User: The target is methylated-DNA--protein-cysteine methyltransferase from a Deltaproteobacteria bacterium.

Target sequence: MYFAKSYKSPIGVWWLIGTEKGLLRVGRGEEFIQKMKSLFRPLCFEKWPLPEALEEFEGYFKKEIKSFKTPLLLEGTFFQKKVWEKVKGIPWGETRSYKEIAEAIEKPKALRAIGRALGANPLPIFIPCHRVVSKKGLGGFSLGVELKIWLLKHEGAIP

Starting design, a 64-residue minibinder: QIDFDRLFAGLNIVNEQLQEMAEYEIEQASEDDEDLSEEARIAESLVAALDDVYQALLELRRAR

In silico complex, binder last:
Amino acid sequence: MYFAKSYKSPIGVWWLIGTEKGLLRVGRGEEFIQKMKSLFRPLCFEKWPLPEALEEFEGYFKKEIKSFKTPLLLEGTFFQKKVWEKVKGIPWGETRSYKEIAEAIEKPKALRAIGRALGANPLPIFIPCHRVVSKKGLGGFSLGVELKIWLLKHEGAIP
Amino acid sequence: QIDFDRLFAGLNIVNEQLQEMAEYEIEQASEDDEDLSEEARIAESLVAALDDVYQALLELRRAR
Repeated sequence: MYFAKSYKSPIGVWWLIGTEKGLLRVGRGEEFIQKMKSLFRPLCFEKWPLPEALEEFEGYFKKEIKSFKTPLLLEGTFFQKKVWEKVKGIPWGETRSYKEIAEAIEKPKALRAIGRALGANPLPIFIPCHRVVSKKGLGGFSLGVELKIWLLKHEGAIP
Repeated sequence: QIDFDRLFAGLNIVNEQLQEMAEYEIEQASEDDEDLSEEARIAESLVAALDDVYQALLELRRAR
């Protein structure tokens, strides 16, 4: 049984998708939830089995929660999971370069593959790929550069 | 009938080999950070294609 819960944030409506065991997907907007209805069947909207996940997400936007304990049900290749685990460890208010992530996973030449793994992040914010920046600027972000700037300012990582 | 654990294990092995091949081809190319050799481009495209296959198999498993 899959469950969905919405959260209205200052930057739009977010959707959390999960099971009793943890979170599977997080995304923003109507197109995202319509895609989730297609991928997760049945998708239940009347109950939410992860009250702590919702509390942590709300607390993040209120600057009361700066790290997450909610279990994440990650589905992906070993390489993708390596990248996501290193990114999950970047603290609130800090950033890392793509090169630093590449060195941390002992694949210093894998910058393009790291970019693809970050773009495939199923759980933005919980896996804080917005904290990965290029040396030339902010780099990319699957949910758009304006949102990346907002999240970094929210965290005090940039002015 | 479908052994998804064995399929995913196999795909992860191939993924590691393709990543190593891509890294090797990038090291053999110019140190200019803008151009990939033909061999490096092919290796990178194979990594991308494998990621897509992996996702499709996850969707198939979920549909069962």

Where does the binder sit?

Expert: Its two helices span a site with a basic patch (target Lys107, Lys109, Arg112 and Arg116), a loop running into a helix (target Glu75, Gly76, Thr77, Phe78 and Phe79), and a largely hydrophobic patch (target Tyr2, Leu39 and Phe40, beside Arg25). All structures and binding effects described here are computed predictions, not measurements. Each design is made from the best one so far, the template, and compared with it.

User: Does the E16K variant lose affinity for the target?

Expert: Yes, it is predicted to lose affinity. Glu16, on binder helix 1, forms a salt bridge with target Lys107, whereas Lys16 finds no lasting partner. Binder Glu23 picks up a bridge to Lys107, while binder Glu27 loses contact with target Lys109. Replacing an attraction with a like charge probably accounts for the cost. The starting design remains the template.

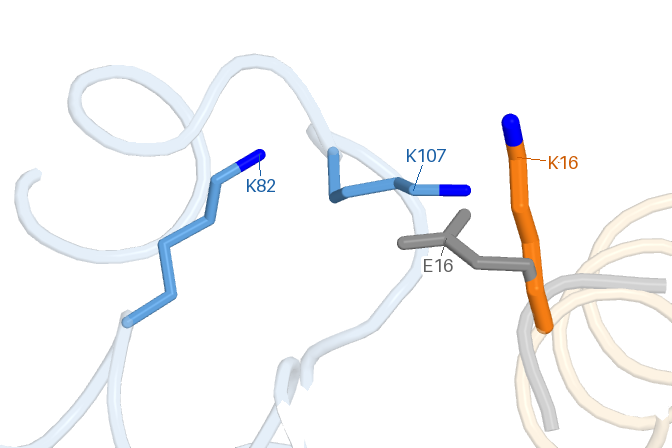
E16K near target Lys82 and Lys107, with the old side chain in gray, the new one in orange and target residues in blue. Dashes in these pictures mark polar contacts in a single prediction; the description keeps to bonds found in a majority of the models.

User: Is the N15H variant a stronger or weaker binder than the template?

Expert: Stronger, by prediction. Asn15 on binder helix 1 rests against target Thr77, and histidine keeps that contact while also reaching target Phe79. Binder Glu23 gains packing and a salt bridge with target Lys107 as well. The larger, flat imidazole ring may suit the aromatic surface better than a small amide does. N15H joins the template.

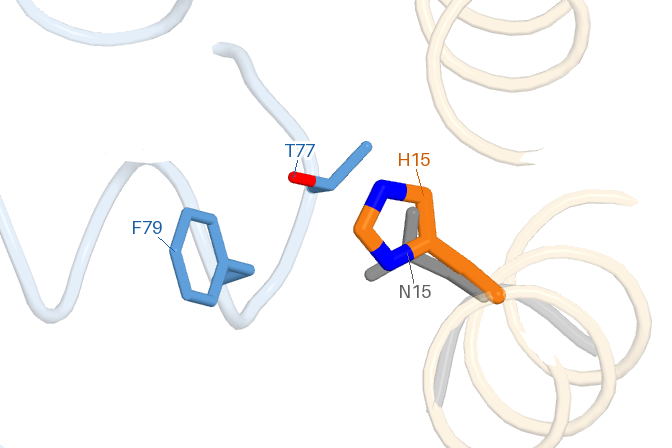
N15H beside target Thr77 and Phe79.

User: Tell me what D51E does to affinity for the target.

Expert: It leaves predicted affinity about the same. Either acid at this position on binder helix 2 pairs with target Arg116, so the bridge seems to tolerate an extra methylene. Other contacts shift in both directions: for example, binder Glu20 replaces Glu23 as the partner of target Lys107. The template keeps Asp51.

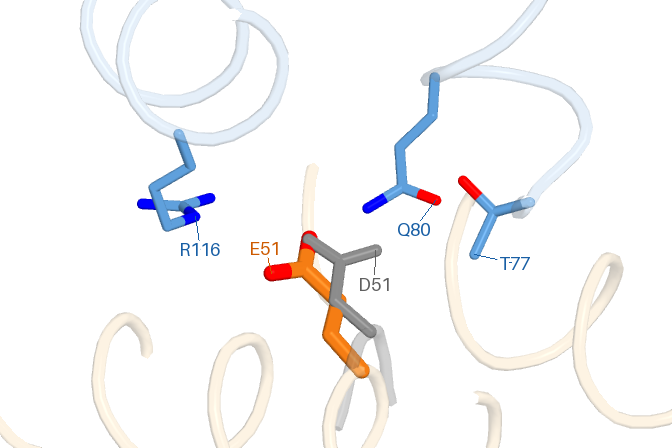
D51E with target Thr77, Gln80 and Arg116.

User: Does E20L leave binding unchanged?

Expert: No, modelled binding goes down. Residue 20 on binder helix 1 only grazes target Lys107, whether it is glutamate or leucine, so direct contacts don't explain the drop. Losing a longer-range attraction to the basic patch is one possibility. Glu20 stays.

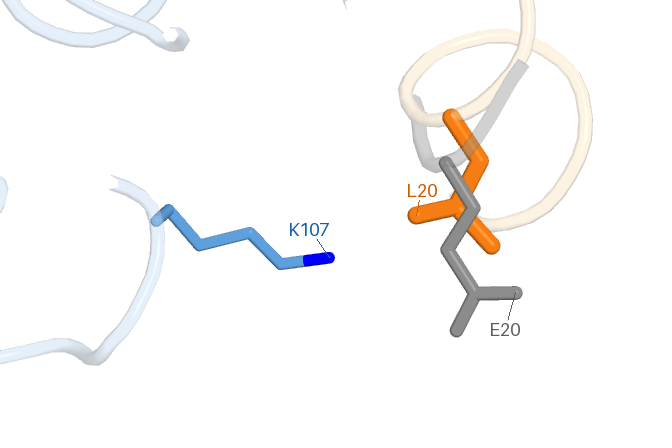
E20L near target Lys107.

User: Would you keep the E44V variant or drop it?

Expert: Drop it; predicted binding suffers badly. Glu44 on binder helix 2 lies against target Arg112, but valine makes no persistent contact. Binder Glu20 and Glu27 gain bridges to target Lys107 and Lys109, respectively, while binder Glu23 lets go of Lys107. Valine presumably lacks the reach and negative charge that suit this arginine-rich surface, and its branched side chain is less favorable in a helix.

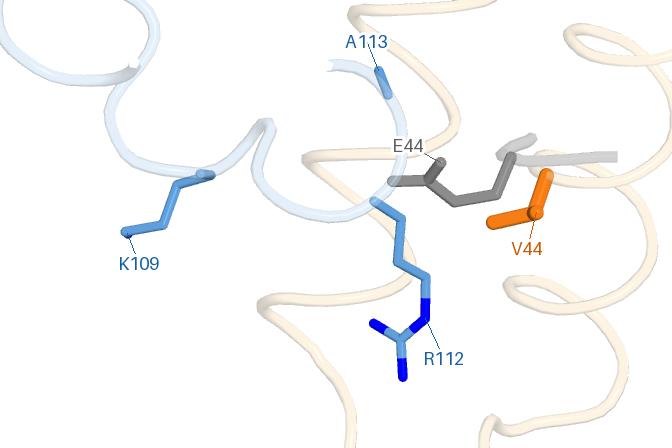
E44V with target Lys109, Arg112 and Ala113.

User: Does the design with H15L, D51V and R61F lose affinity?

Expert: Yes, computed affinity falls. Binder Leu15 still touches target Thr77 but misses Phe79. On binder helix 2, Val51 gives up the bridge to target Arg116 and only brushes target Thr77 and Gln80, while Phe61 offers no steady contact in place of Arg61's bridge to target Glu75. Any of these losses could contribute, and none of the substitutions is kept.

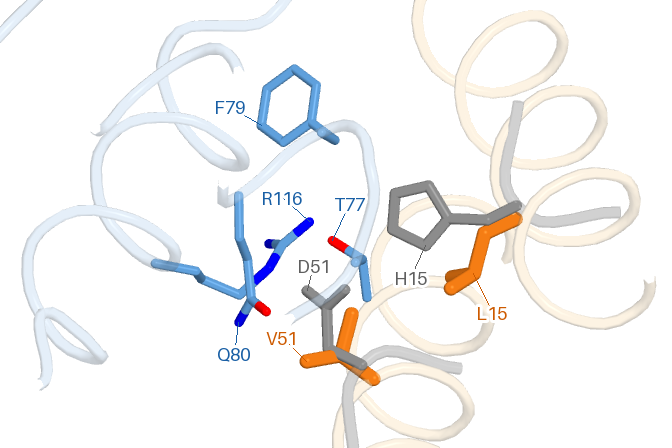
D51V and H15L with target Thr77, Phe79, Gln80 and Arg116.

User: Is the design with L36K, E44K and R61Y stronger or weaker than the template?

Expert: It is predicted to be far weaker. The binder can't be placed reliably, so its new contacts are unknown. In the template, loop residue Leu36 and Glu44 both lean on target Arg112, and binder Arg61 pairs with target Glu75. Putting lysines beside an arginine plausibly causes repulsion, and tyrosine can't form a salt bridge, but the effects can't be separated. The template stands.

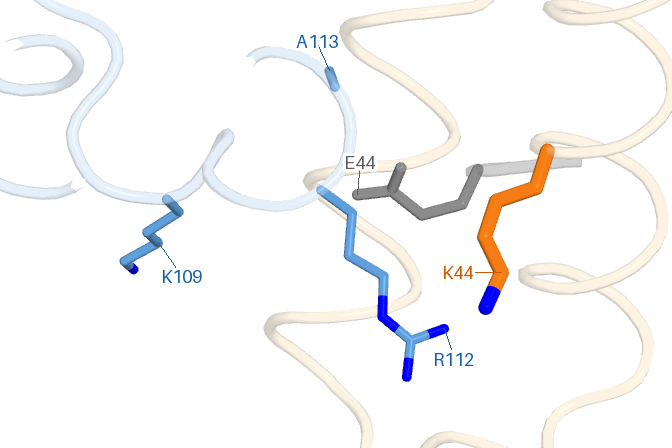
E44K with target Lys109, Arg112 and Ala113.

User: Tell me what E44P does to affinity.

Expert: It lowers expected affinity sharply, and no trustworthy bound arrangement emerges. Proline removes the acidic side chain that meets target Arg112. It also lacks the backbone hydrogen used in helical hydrogen bonds, so it may distort binder helix 2. Glu44 is retained.

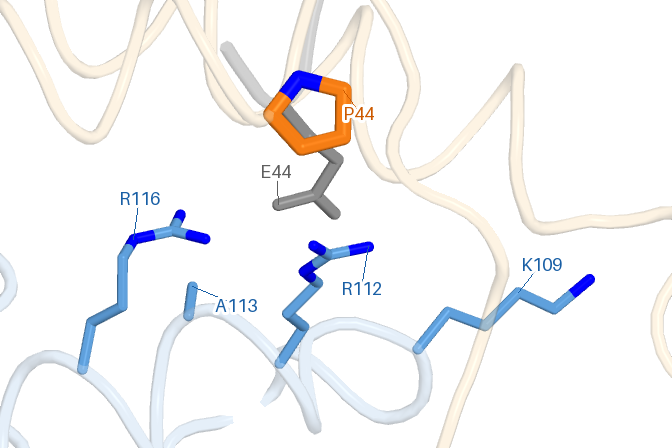
E44P with target Lys109, Arg112, Ala113 and Arg116.

User: Does D51V on its own leave binding unchanged?

Expert: No, predicted binding goes down. The bridge to target Arg116 disappears, leaving valine in glancing contact with target Thr77 and Gln80. Binder Ala48 also comes away from Arg116, and binder Glu23 from target Lys107. Since glutamate is tolerated here and valine is not, negative charge looks like the useful feature. The template is unchanged.

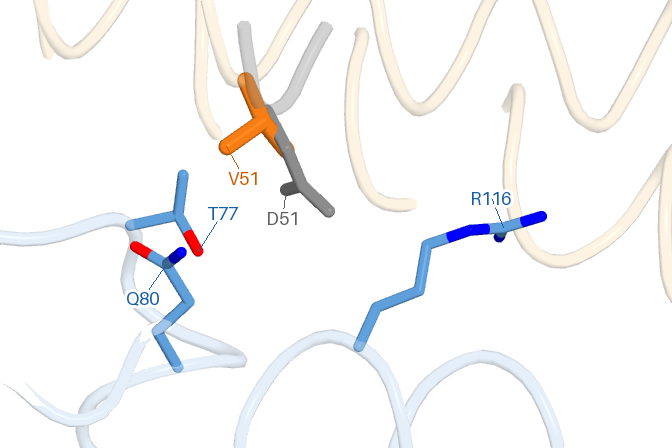
D51V with target Thr77, Gln80 and Arg116.

User: Would you keep or drop the design with H15Q, L36F and E44A?

Expert: Drop it; modelled binding is far worse, and the binder's position is too uncertain to read new contacts from. The substitutions replace the ring that meets target Thr77 and Phe79, along with the leucine and glutamate that meet target Arg112. The result fits the earlier sensitivity of binder Glu44, although it can't be pinned on E44A alone.

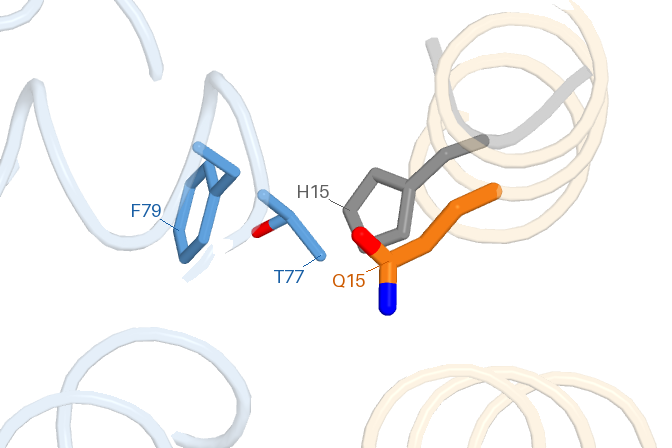
H15Q beside target Thr77 and Phe79.

User: Does the design with E44Q, R61W and R62V lose affinity?

Expert: Yes, a large loss is predicted. Binder Gln44 still lies against target Arg112, though binder Leu36 no longer does. Binder Trp61 touches target Glu75 but can't form the salt bridge. Near the end of helix 2, binder Arg62 contacts target Tyr2 and Phe40, hydrogen-bonds to the Leu39 backbone and bridges to Glu75, whereas valine only rests on Leu39 and Phe40. All three positions still touch the target, which suggests that the missing charges matter, without showing which matters most. The design is set aside.

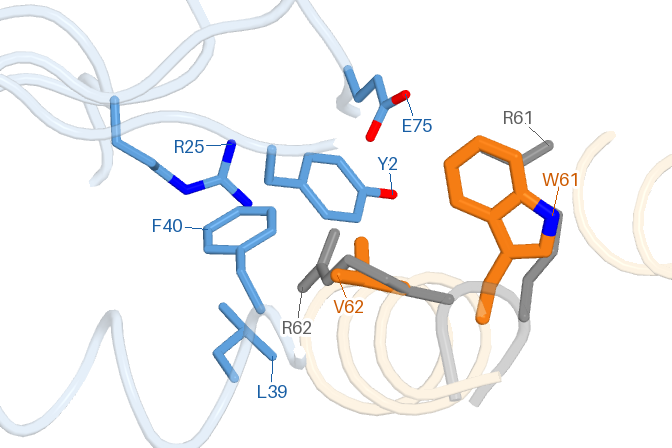
R62V and R61W with target Tyr2, Arg25, Leu39, Phe40 and Glu75.

User: Is the design with I42E, D51E and L58I a stronger or weaker binder than the template?

Expert: Stronger, according to the prediction. All three lie on binder helix 2. Residue 42 has no regular target contact before or after, Glu51 keeps the bridge to target Arg116, and Ile58 touches target Glu75 just as leucine does. Elsewhere, binder Glu20 and Glu27 gain bridges to target Lys107 and Lys109, and binder Ile26 reaches target Arg112, while binder Glu23 and Ala48 lose their hold on target Lys107 and Arg116.

Added negative charge may suit the basic patch, but the contacts give no clear cause, and D51E alone is about neutral. All three substitutions enter the template.

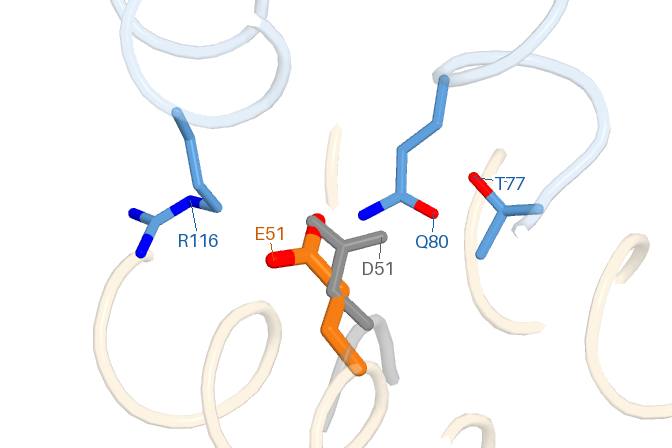
D51E near target Thr77, Gln80 and Arg116.

User: Tell me what Q19Y, A48W and Y54D together do to affinity.

Expert: They lower predicted affinity greatly, leaving no dependable model of the complex. In the template, Gln19 on helix 1 meets target Phe79. On binder helix 2, Ala48 skims target Arg116, and Tyr54 covers target Gly76 and Thr77 while hydrogen-bonding to the Gly76 backbone. The bulky rings at 19 and 48 might crowd the interface, and aspartate is probably too short to stand in for tyrosine. Their separate effects are unknown, and none is carried forward.

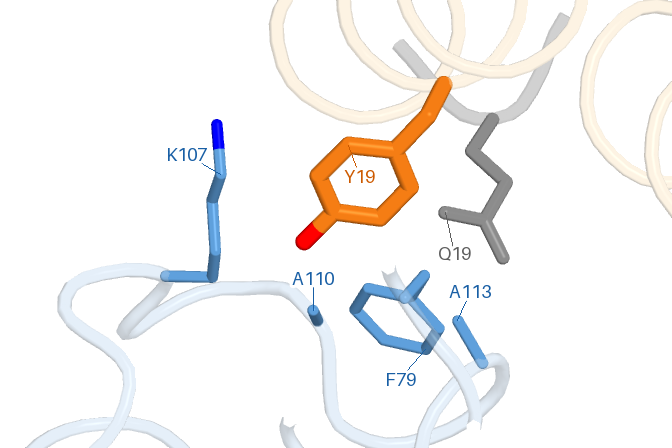
Q19Y with target Phe79, Lys107, Ala110 and Ala113.

User: Does R62W leave binding unchanged?

Expert: No, computed binding goes up. Binder Arg62 touches target Tyr2 and Phe40 and bridges to Glu75, but it also sits close to the like charge of target Arg25. Tryptophan lies against Arg25, Leu39 and Phe40 and hydrogen-bonds to Glu75. It likely helps by removing repulsion and covering the hydrophobic patch while keeping a polar link. Among other shifts, binder Glu44 regains contact with target Arg112 as binder Ile26 loses it, and binder Glu23 takes over the bridge to target Lys107. R62W joins the template.

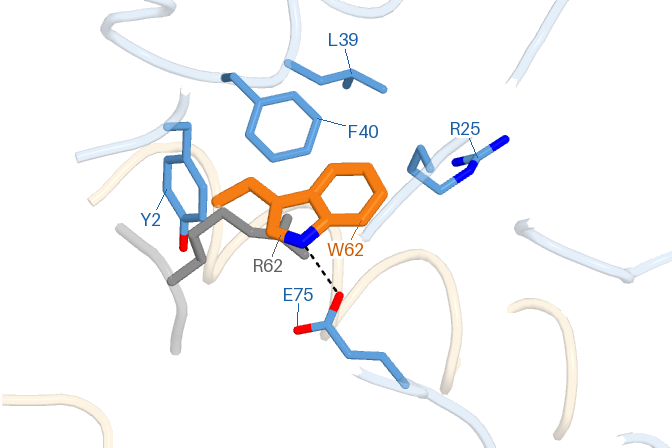
R62W with target Tyr2, Arg25, Leu39, Phe40 and Glu75.

User: Would you keep the Y54W variant or drop it?

Expert: Drop it; binding is expected to suffer. Tryptophan still covers target Gly76 and Thr77, but the hydrogen bond to the Gly76 backbone is gone. Added packing between binder Trp62 and target Glu75 doesn't make up the difference. This loop appears to favor tyrosine's well-placed hydroxyl over a larger ring.

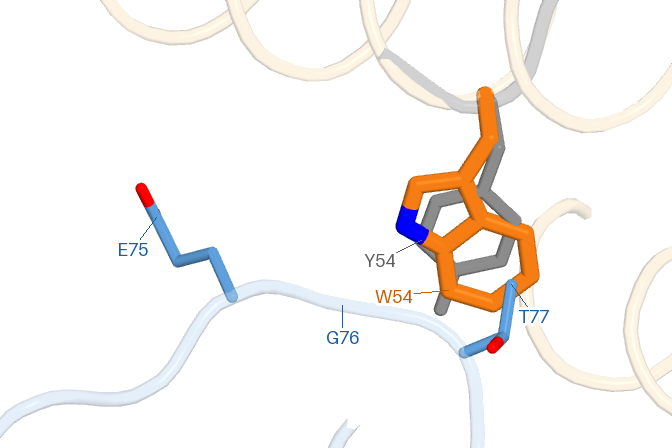
Y54W beside target Glu75, Gly76 and Thr77.

User: Does the E34L variant lose affinity?

Expert: No, predicted affinity is roughly preserved. Glu34, in the binder's loop, has only marginal contact with target Arg112, and leucine has no steady partner. Binder Asn12 gains a contact with target Thr77, to no evident benefit. This peripheral acid seems to contribute little, and the template stays as it is.

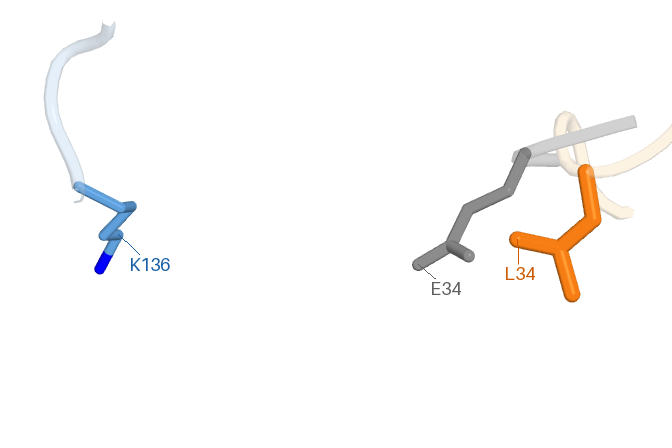
E34L with target Lys136.

User: Is the A29G variant stronger or weaker than the template?

Expert: Neither; it is modelled as about on par. This binder loop position doesn't engage the target as either alanine or glycine. Binder Trp62 gains a hydrogen bond between its backbone and that of target Arg41, while binder Glu44 and Val47 lose packing against target Arg112 and Arg116. Those shifts may be minor or may cancel out. Ala29 stays.

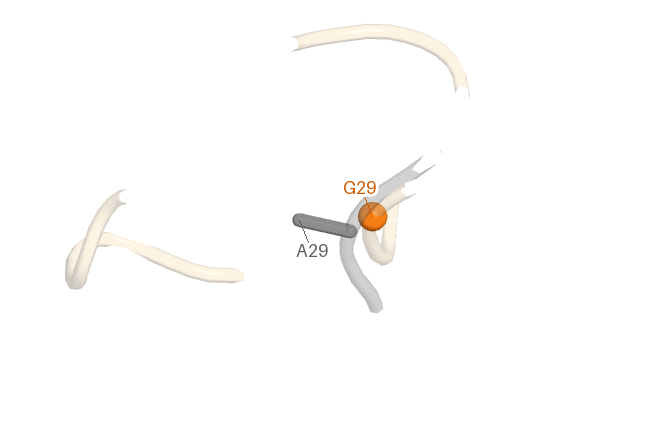
A29G, with no target residue close enough to be drawn.

User: Tell me what V53L does to affinity.

Expert: It leaves computed affinity essentially unchanged. Residue 53 is next to Tyr54 on binder helix 2, yet neither valine nor leucine keeps contact with the target. The interface probably feels little of this conservative swap, and the template keeps Val53.

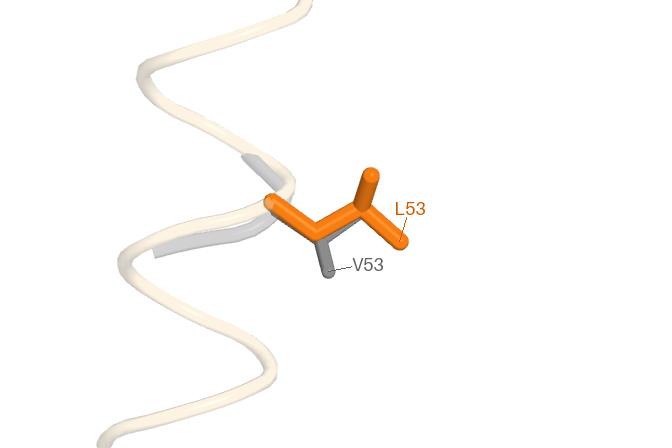
V53L, with no target residue near enough to appear.

User: Do E20V, L36A and E59D together leave binding unchanged?

Expert: No, predicted binding drops steeply. Binder Val20 just grazes target Lys107, as glutamate does, and Asp59 on binder helix 2 preserves the contact with target Leu39. The clearest loss is at binder position 36, where alanine no longer reaches target Arg112. Binder His15 and Trp62 gain packing against target Phe79 and Glu75 without rescuing the design. L36A is a plausible cause, but it isn't isolated, and E20L has already suggested a cost to removing the acid at 20. The template holds.

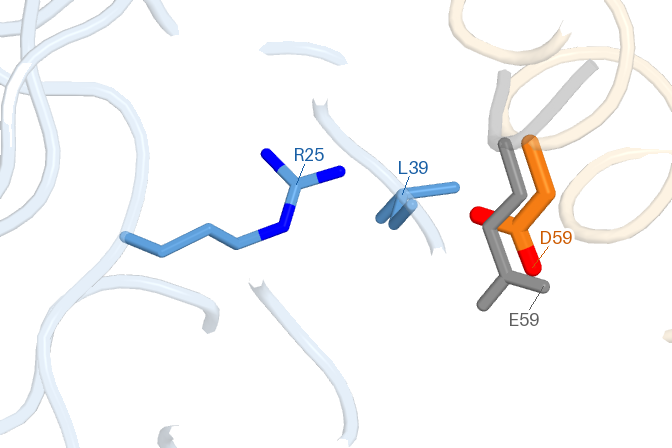
E59D with target Arg25 and Leu39.

User: Which design comes out best overall?

Expert: The one carrying N15H, I42E, D51E, L58I and R62W. It is predicted to bind far better than the starting design, with a confidently modelled interface.

Final sequence: QIDFDRLFAGLNIVHEQLQEMAEYEIEQASEDDEDLSEEAREAESLVAALEDVYQALIELRWAR

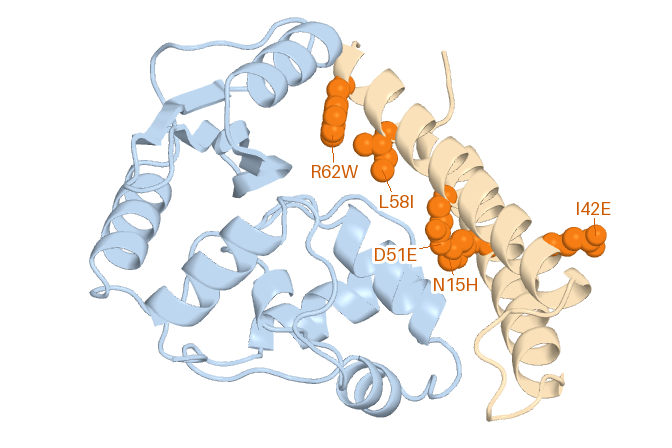
The whole final complex, with the target in pale blue, the binder in pale orange and the side chains that differ from the start as orange spheres.

User: What does this target want from a binder?

Expert: The predictions favor acids facing its basic patch. In the final design, binder Glu44 lies against target Arg112 and bridges to Arg116, and every design that replaces it fares far worse. Binder position 51 also pairs with Arg116 and accepts either aspartate or glutamate. Binder Glu23 and Glu27 meet target Lys107 and Lys109, and the nearby binder Glu16 and Glu20 look worth keeping too. Binder Leu36 and Val47 add nonpolar packing against the target arginines.

Along target Gly76 to Phe79, the predictions favor side chains that combine packing with polar groups. Binder Tyr54 and Asn12 hydrogen-bond to the target backbone, and binder Gln19 rests on Phe79. Histidine is preferred to asparagine at binder position 15, though only its contact with target Thr77 persists in the final design. At target Arg25, Leu39 and Phe40, the favored residue is binder Trp62, a broad, uncharged ring that can still hydrogen-bond to target Glu75, with binder Ile58 and Glu59 packing alongside.

The predictions argue against placing positive charge beside the target's basic residues, trading interface acids for hydrophobic side chains, putting proline at binder position 44 and giving up the hydrogen bond from binder Tyr54. They also lean toward keeping binder Leu36 and Arg61, although those are changed only in combination with other substitutions.